# Side-chain swaps in a minibinder against Fucolectin-1-like

The target was Fucolectin-1-like, from Perciformes, possibly a single domain of the protein: MEGQYVTIVIRGRAEFLTLCEVEVTVQPSGTINIAKGGKVTQSSIAFYGYPQRAVDGNLASSYTQKSCTHTRKQRNPWWRLDLQKTYRINTVTITNRKDCCSDRINGAEIRVGNSLHGRPNPICAVISSIEAGTSKTFECNGMEGQYVTIVIRGRREFLTLCEVEVTGTEAK

The starting design was a minibinder of 63 residues: DEELHRMYMEFLRLVEAAGFSPKIAKPLIEAFEQFLERIAKLRRGEFNEEDDDLNNPWFSRRQ

Structure prediction before any mutation:
Amino acid sequence: MEGQYVTIVIRGRAEFLTLCEVEVTVQPSGTINIAKGGKVTQSSIAFYGYPQRAVDGNLASSYTQKSCTHTRKQRNPWWRLDLQKTYRINTVTITNRKDCCSDRINGAEIRVGNSLHGRPNPICAVISSIEAGTSKTFECNGMEGQYVTIVIRGRREFLTLCEVEVTGTEAK
Amino acid sequence: DEELHRMYMEFLRLVEAAGFSPKIAKPLIEAFEQFLERIAKLRRGEFNEEDDDLNNPWFSRRQ
Repeated sequence: MEGQYVTIVIRGRAEFLTLCEVEVTVQPSGTINIAKGGKVTQSSIAFYGYPQRAVDGNLASSYTQKSCTHTRKQRNPWWRLDLQKTYRINTVTITNRKDCCSDRINGAEIRVGNSLHGRPNPICAVISSIEAGTSKTFECNGMEGQYVTIVIRGRREFLTLCEVEVTGTEAK
Repeated sequence: DEELHRMYMEFLRLVEAAGFSPKIAKPLIEAFEQFLERIAKLRRGEFNEEDDDLNNPWFSRRQ
């Protein structure tokens, strides 16, 4: 829940409002997952593996749990998040598939930028590997971009992602 | 296609129940994935098995 103001109210009757102590804790800007529920696309869809599954907040990593994306087997498969504004990207965290094929993601690139064509956008990181069913966090060090793209370049492969989490702050 | 999706899910459950190691399970599952993709292509009338990358606007052919 986001807000500029915190209000405590007694509705519907006249009462004394007595407070001994009120403590408000906010999460620091840039630590919240800004990818959740975001606008996502991918290069193709197979086996009902819709791109939204990577941003639904469900970290389940077996494919039968219906929480992983799936492309067709194609050259340069990609998945893309549109943040709809330019952000300074701190981290990208990826949860890899557990039940099969954890090496499928090896060599994938995480790219951050403002171009819809992932190739021109700079590389934040190259995914060497992610152990099956685990999550790995990649530092983007404040790279600015509206788009976060995960792509496997240069070979025919499936792209499967069980969750993608992004932290960052609005750039403007 | 809902039918192909159900076949994939059932196959995944069977492979898990059979207790195959990941090294053995991967080629089995990928072969089945490719089989189902081929069936889906035939049902859509897409008989050309040439490189789909020609229609990918993100990357040139020589990457």

In the starting model, the binder's first two helices lay around the target's F47. Helix 1 also covered the target's Y48, Y63 and T64, while helix 2 faced its C100, F158 and a basic stretch including R72, K73, R97 and R104. Helix 3 and the tail after it ran along target residues R75 to W78 and reached the loop around H117.

All structures here were predicted, and every verdict on binding was computed from them, with nothing measured. Each mutant was made from the best design up to that point, called the reference, and compared with it.

## E33Y/D52R

This mutant was a much poorer predicted binder. The binder's E33 had lain against the target's F47 and F158, hydrogen-bonded to H70 and formed salt bridges with R97 and R104. The binder's D52 had paired with the target's R72. Tyrosine removed the first negative charge and arginine reversed the second, and the complex could no longer be modelled reliably. Either swap could have been responsible.

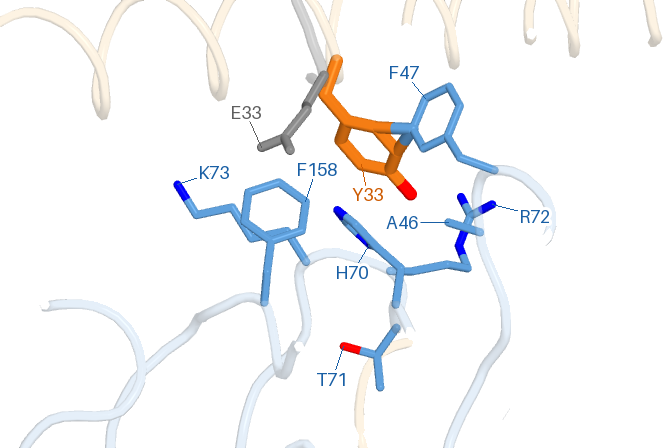
E33Y near the target's F47, H70, R72 and F158, with the old side chain gray, the new one orange and target residues blue. The close-ups each come from a single predicted structure, whose polar contacts are dashed; the text counts only contacts that most of the models share.

## E33L

On its own, E33L was predicted to be very harmful, and the binder's placement became uncertain. Leucine could in principle cover the target's F47 and F158, but it has nothing to offer H70, R97 or R104. The carboxylate was therefore probably what this pocket needed.

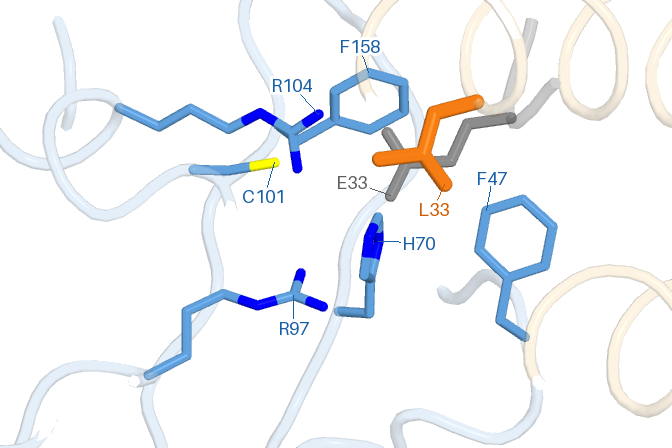
E33L among the target's F47, H70, R97, R104 and F158.

## E37F

Predicted binding was weaker with E37F. The glutamate had rested against the target's R72 and F158 and hydrogen-bonded to the backbone of K73. Phenylalanine cannot make that bond and may have been too bulky, though the mutant gave no dependable structure in which to check.

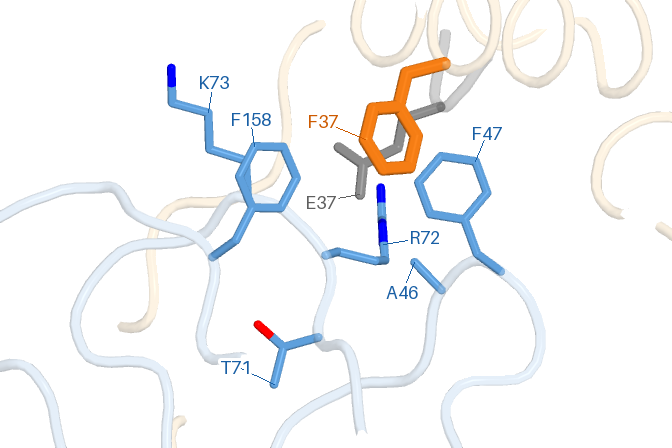
E37F beside the target's F47, R72, K73 and F158.

## L12Q

The L12Q mutant came out far behind in the prediction, without a trustworthy binding arrangement. Leucine on helix 1 had nestled against the target's Y63 and T64. A polar amide is costly to shield from water and was presumably a poor substitute on that surface.

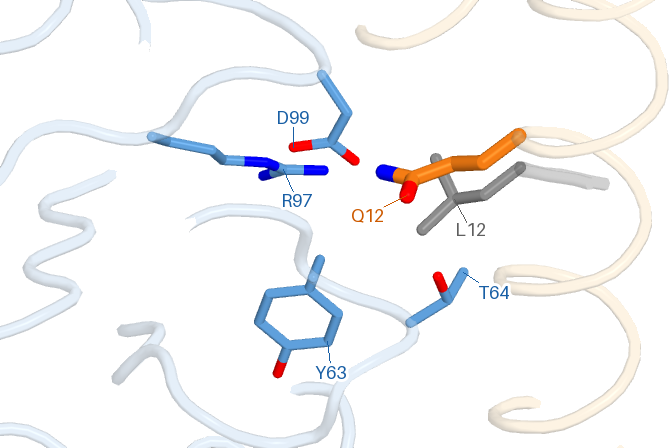
L12Q facing the target's Y63 and T64.

## E37Q

With E37Q the modelled interaction got stronger, and this mutant became the reference. Glutamine kept the hydrogen bond to the target's K73 backbone and lay along R72 and K73. The binder's Q34 took over the contact with the target's F158, and its E30 reached the target's C101, while its W58 lost touch with H117. Position 37 apparently needed no negative charge despite its basic neighbours, although the contacts did not clearly explain the gain.

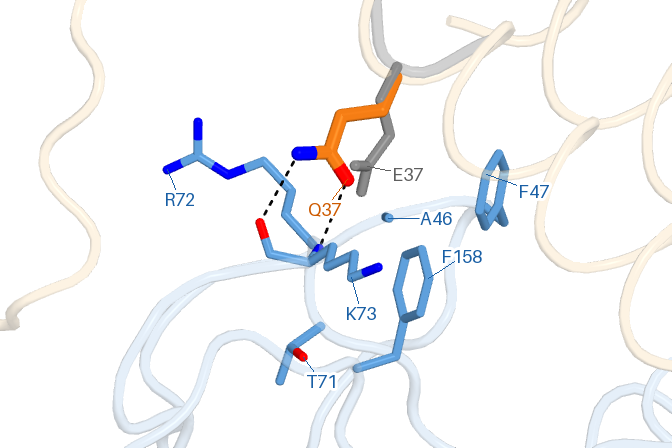
E37Q next to the target's R72, K73 and F158.

## D1Y/Y8F

The modelled interaction got much weaker with D1Y/Y8F, and no reliable complex emerged. The binder's D1 had only grazed the target's Y48, whereas its Y8 had sat against F47 and Y63 and hydrogen-bonded to R97. Phenylalanine keeps the ring but lacks the hydroxyl, so loss of that bond was the natural suspect, though D1Y could not be excluded.

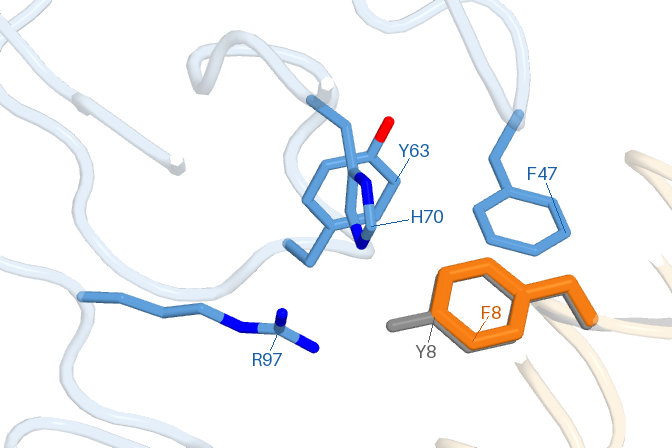
Y8F among the target's F47, Y63, H70 and R97.

## Q34N/F59Y

This pair was predicted to be helpful, and both swaps were carried forward. The binder's Q34 had leaned on the target's K73 and F158, and the shorter asparagine hydrogen-bonded to K73 instead. In the tail, F59 had only brushed the target's N76, while tyrosine settled against R75, whose long, flat-ended side chain suits an aromatic partner. The binder's E49 also engaged the target's R156, although its E2 lost a backbone bond to Y48. The credit could not be divided between the swaps.

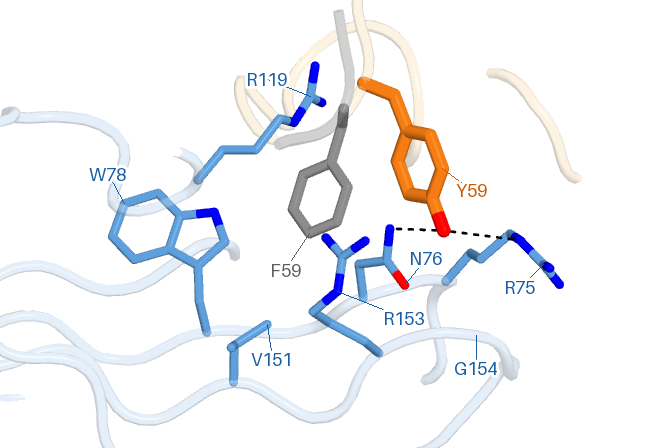
F59Y near the target's R75, N76 and W78.

## H5Y

H5Y was predicted to be harmless but no real help, so the reference stayed. Tyrosine lay against the target's F47 and Y48 just as histidine had, suggesting that either ring would serve. The salt bridge from the binder's E30 to the target's R104 disappeared at no evident cost.

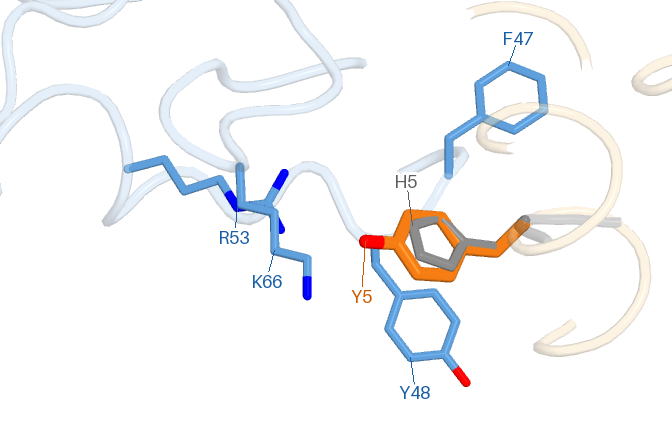
H5Y against the target's F47 and Y48.

## H5Y/W58E

Predicted binding was about the same with H5Y/W58E, and the pair was not kept. The binder's Y5 again met the target's F47 and Y48. Its W58 had spread over a broad target patch including W78, H117 to R119 and V151, with hydrogen bonds to that loop. Glutamate traded all this for a salt bridge with the target's R80, while the binder's Y59 moved from R75 onto W78 and V151. The new bridge and the shifted tyrosine may have compensated, or the tryptophan may have contributed less than its footprint suggested.

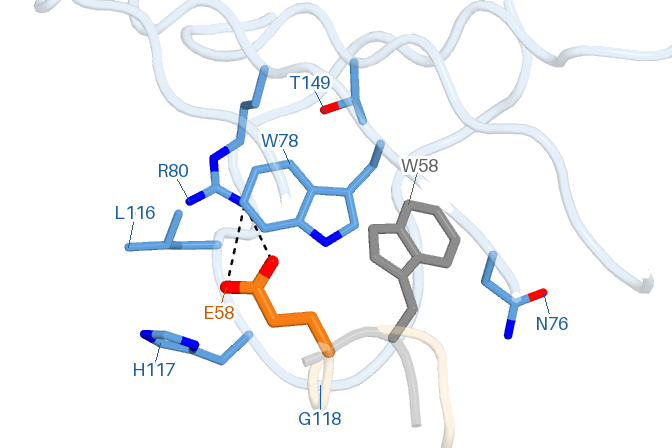
W58E near the target's W78, R80 and H117.

## Q37S/N55A/W58E

The triple mutant came out ahead in the prediction and became the reference. Serine at binder position 37 gave up glutamine's contacts with the target's R72 and K73, including the backbone bond, and touched F158 instead. N55 had had no consistent partner, and alanine only skimmed the target's S43, R72 and Q74. The binder's E58 again paired with the target's R80 and now also lay against W78.

Elsewhere, the binder's K26 left its salt bridge with the target's D103 for D99 and C100, and its E30 lost the bridge to R104. No single swap could be credited, but the bond from position 37 to the target's K73 was evidently dispensable.

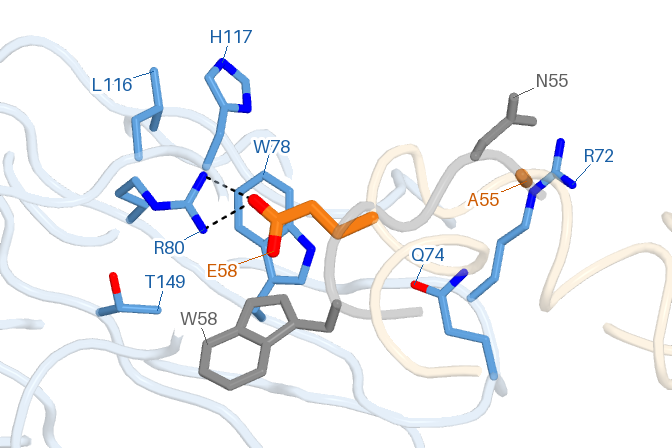
W58E and N55A with the target's R72, Q74, W78 and R80.

## E16L/E33D

Predicted binding was far weaker for E16L/E33D, which could not be placed on the target with any certainty. The binder's E16 had been only a marginal neighbour of the target's T64. Aspartate at 33 kept the charge but was a methylene shorter, probably too short to reach the target's H70, R97 and R104 together. That reading fitted the earlier swaps at 33, though E16L may have contributed.

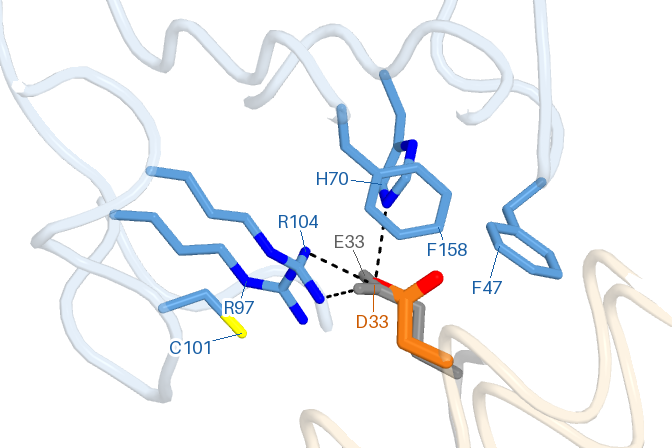
E33D among the target's H70, R97, R104 and F158.

## Y8R/R13L/R62E

Together these swaps were predicted to be very harmful, leaving no credible docked model. Y8R removed the ring that had met the target's F47 and Y63 and put a positive charge where the hydroxyl had bonded to R97. The binder's R13 had touched the target's T64, and its R62 had lacked a regular partner. Y8R was the likeliest cause on chemical grounds, but it was not tested alone.

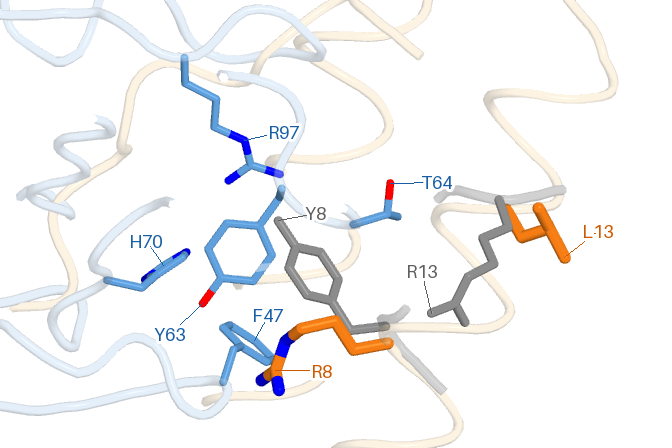
Y8R and R13L, laid onto the earlier design's pose, near the target's F47, Y63, T64 and R97.

## H5Y/L12A

This mutant was a poorer predicted binder. The binder's Y5 kept the usual contacts with the target's F47 and Y48, but alanine at 12 lost Y63 and scarcely reached T64. The salt bridge from the binder's D52 to the target's R72 also went. Since H5Y alone had been neutral in an earlier reference, L12A was the probable cause. Taken with L12Q, it suggested that position 12 needed both bulk and hydrophobicity.

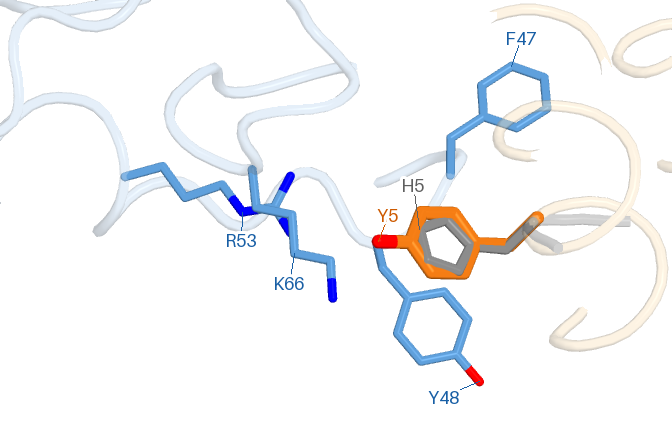
H5Y beside the target's F47, Y48 and K66.

## L36K/R44H/R62F

The modelled interaction got much weaker with these three swaps, and the binding geometry was left undetermined. The binder's L36 had rested on the target's F47, its R44 had touched the like-charged R72, and its R62 had made no lasting contact. Lysine at 36 would bring a charge against an aromatic ring on an already basic surface, a plausible cause that could not be separated from the other two swaps.

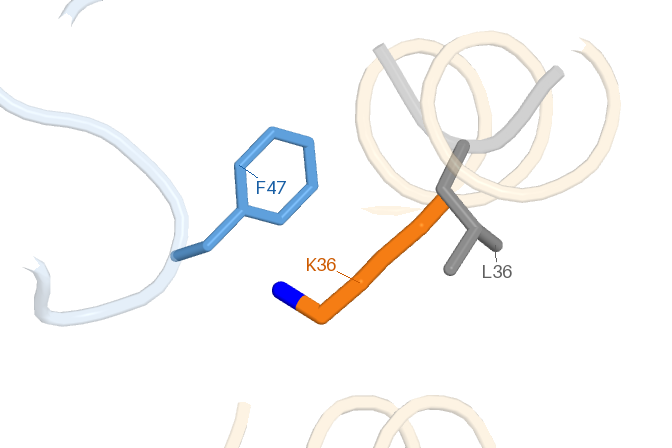
L36K next to the target's F47.

## H5Y/R62Y

H5Y/R62Y was a better predicted binder and became the reference. Position 5 kept the same partners, the target's F47 and Y48. At 62, where arginine had found no steady hold, tyrosine lay against the target's N76, W78, P120, V151 and R153 and hydrogen-bonded to R80, covering part of the patch once occupied by the binder's W58. The binder's N56 and Y59 also gained contacts with the target's Q74 and N76, respectively. Given the earlier neutrality of H5Y, the gain probably came from Y62, whose ring and hydroxyl suited this mixed surface.

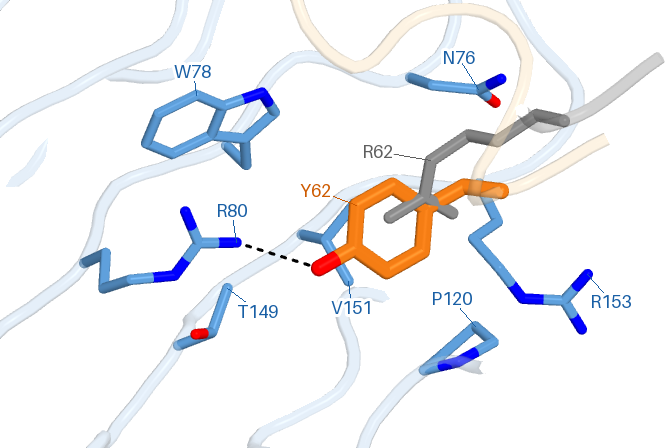
R62Y, with the old binder laid onto the new pose, among the target's N76, W78, R80, P120, V151 and R153.

## D52Y

D52Y came out behind in the prediction. The aspartate had formed a salt bridge with the target's R72, and the residue had also touched Q74 and made a backbone hydrogen bond with it. Tyrosine found no stable partner. The binder's E49 lost its bridge to the target's R156 as well, suggesting that D52 helped seat helix 3.

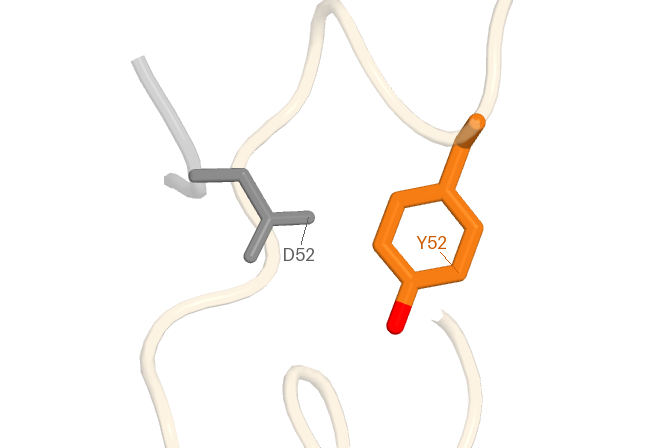
D52Y, with the old binder laid onto the new pose and no target residue close enough to be drawn.

## I29V/D53L

Predicted binding was weaker with I29V/D53L. The binder's I29 had spanned the target's D99 and C100, but the smaller valine reached only C100. Its D53 had hydrogen-bonded to the backbone of the target's R75, which a leucine side chain cannot do, and L53 stayed disengaged. The binder's E49 and D52 lost their salt bridges too. Both swaps removed contacts, so neither could be singled out.

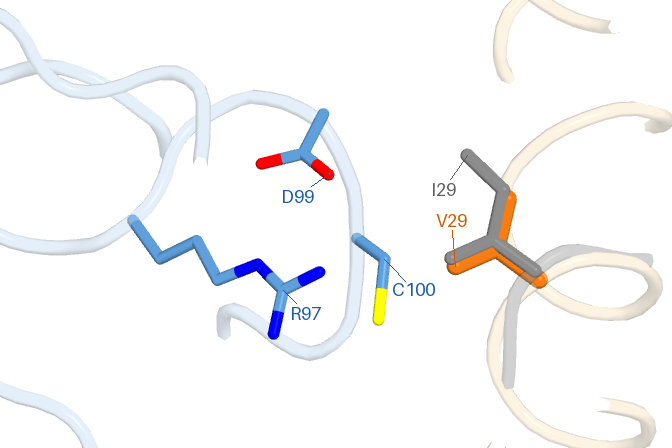
I29V beside the target's R97, D99 and C100.

## N56R/P57S

The modelled interaction got weaker with this pair. The binder's N56 had touched the target's S43 and Q74 and hydrogen-bonded to W78 and to the backbone of R75 and N76. Arginine retained only the S43 contact, while serine at 57 lost proline's contact with that same residue. The binder's D52 also let go of the target's R72. A compact amide and a rigid proline may have held the tail in shape, but their roles were not separated.

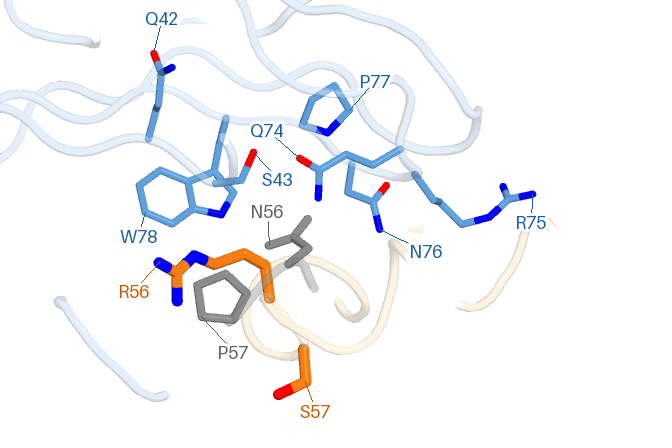
N56R and P57S along the target's S43, Q74, R75, N76 and W78.

## L36N

L36N was predicted to be harmful, and the reference stayed. Asparagine still touched the target's F47, but a polar amide presumably covered the ring less favorably than leucine. Along the same helix, the binder's S37 lost the target's F158, and its K26 shifted from D99 and C100 back to D103.

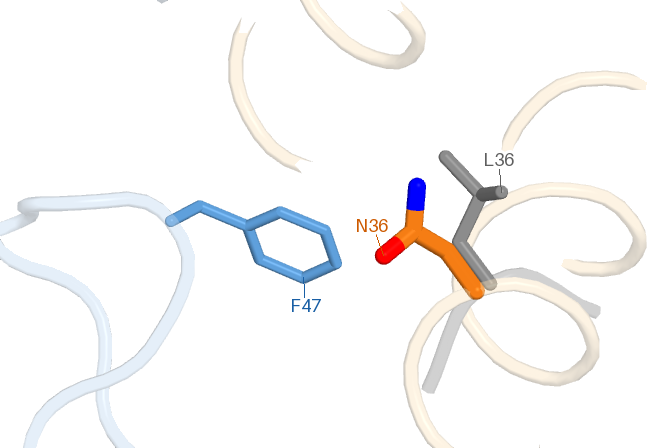
L36N against the target's F47.

## The final design

The best design overall was the reference established by H5Y/R62Y: DEELYRMYMEFLRLVEAAGFSPKIAKPLIEAFENFLSRIAKLRRGEFNEEDDDLANPEYSRYQ

It differed from the start by H5Y/Q34N/E37S/N55A/W58E/F59Y/R62Y. Its predicted binding was far stronger than that of the starting design, and its interface was modelled with confidence.

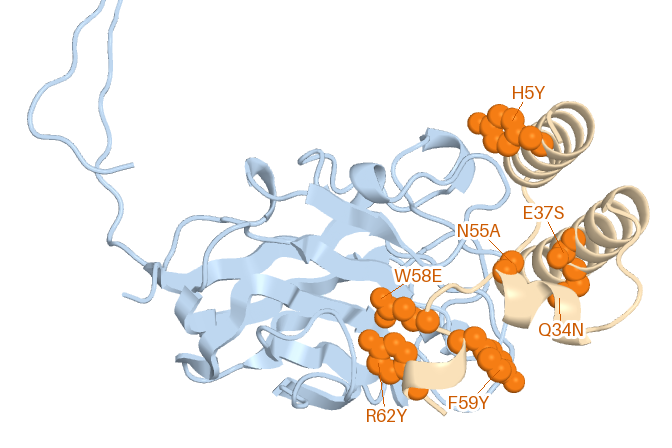
The final complex, with the target pale blue, the binder pale orange and side chains that differ from the start as orange spheres.

## What this target wants from a binder

At the centre, the predictions favored glutamate at binder position 33, with the charge and reach to engage the target's H70, R97 and R104. Around it they favored leucines at 12 and 36 against the target's Y63 and F47, respectively, and probably tyrosine at 8, whose hydroxyl met R97. Position 5 accepted histidine or tyrosine. Neutral polar side chains suited 37, and asparagine at 34 and isoleucine at 29 were favored, though only in combined tests.

Along helix 3 and the tail, the predictions favored aspartate at binder position 52 for the target's R72. With less certainty, they supported the binder's D53, N56 and P57 along the target's R75 loop and S43, and tyrosine at 62 on the patch around the target's W78 and R80. Tyrosine at 59 and glutamate at 58 fitted there too, with no separately established benefit.

The changes to avoid, by these predictions, were removing or shortening the acid at binder position 33, replacing Y8, making 12 smaller or polar, making 36 polar or charged, and putting a bulky aromatic at 37 or 52.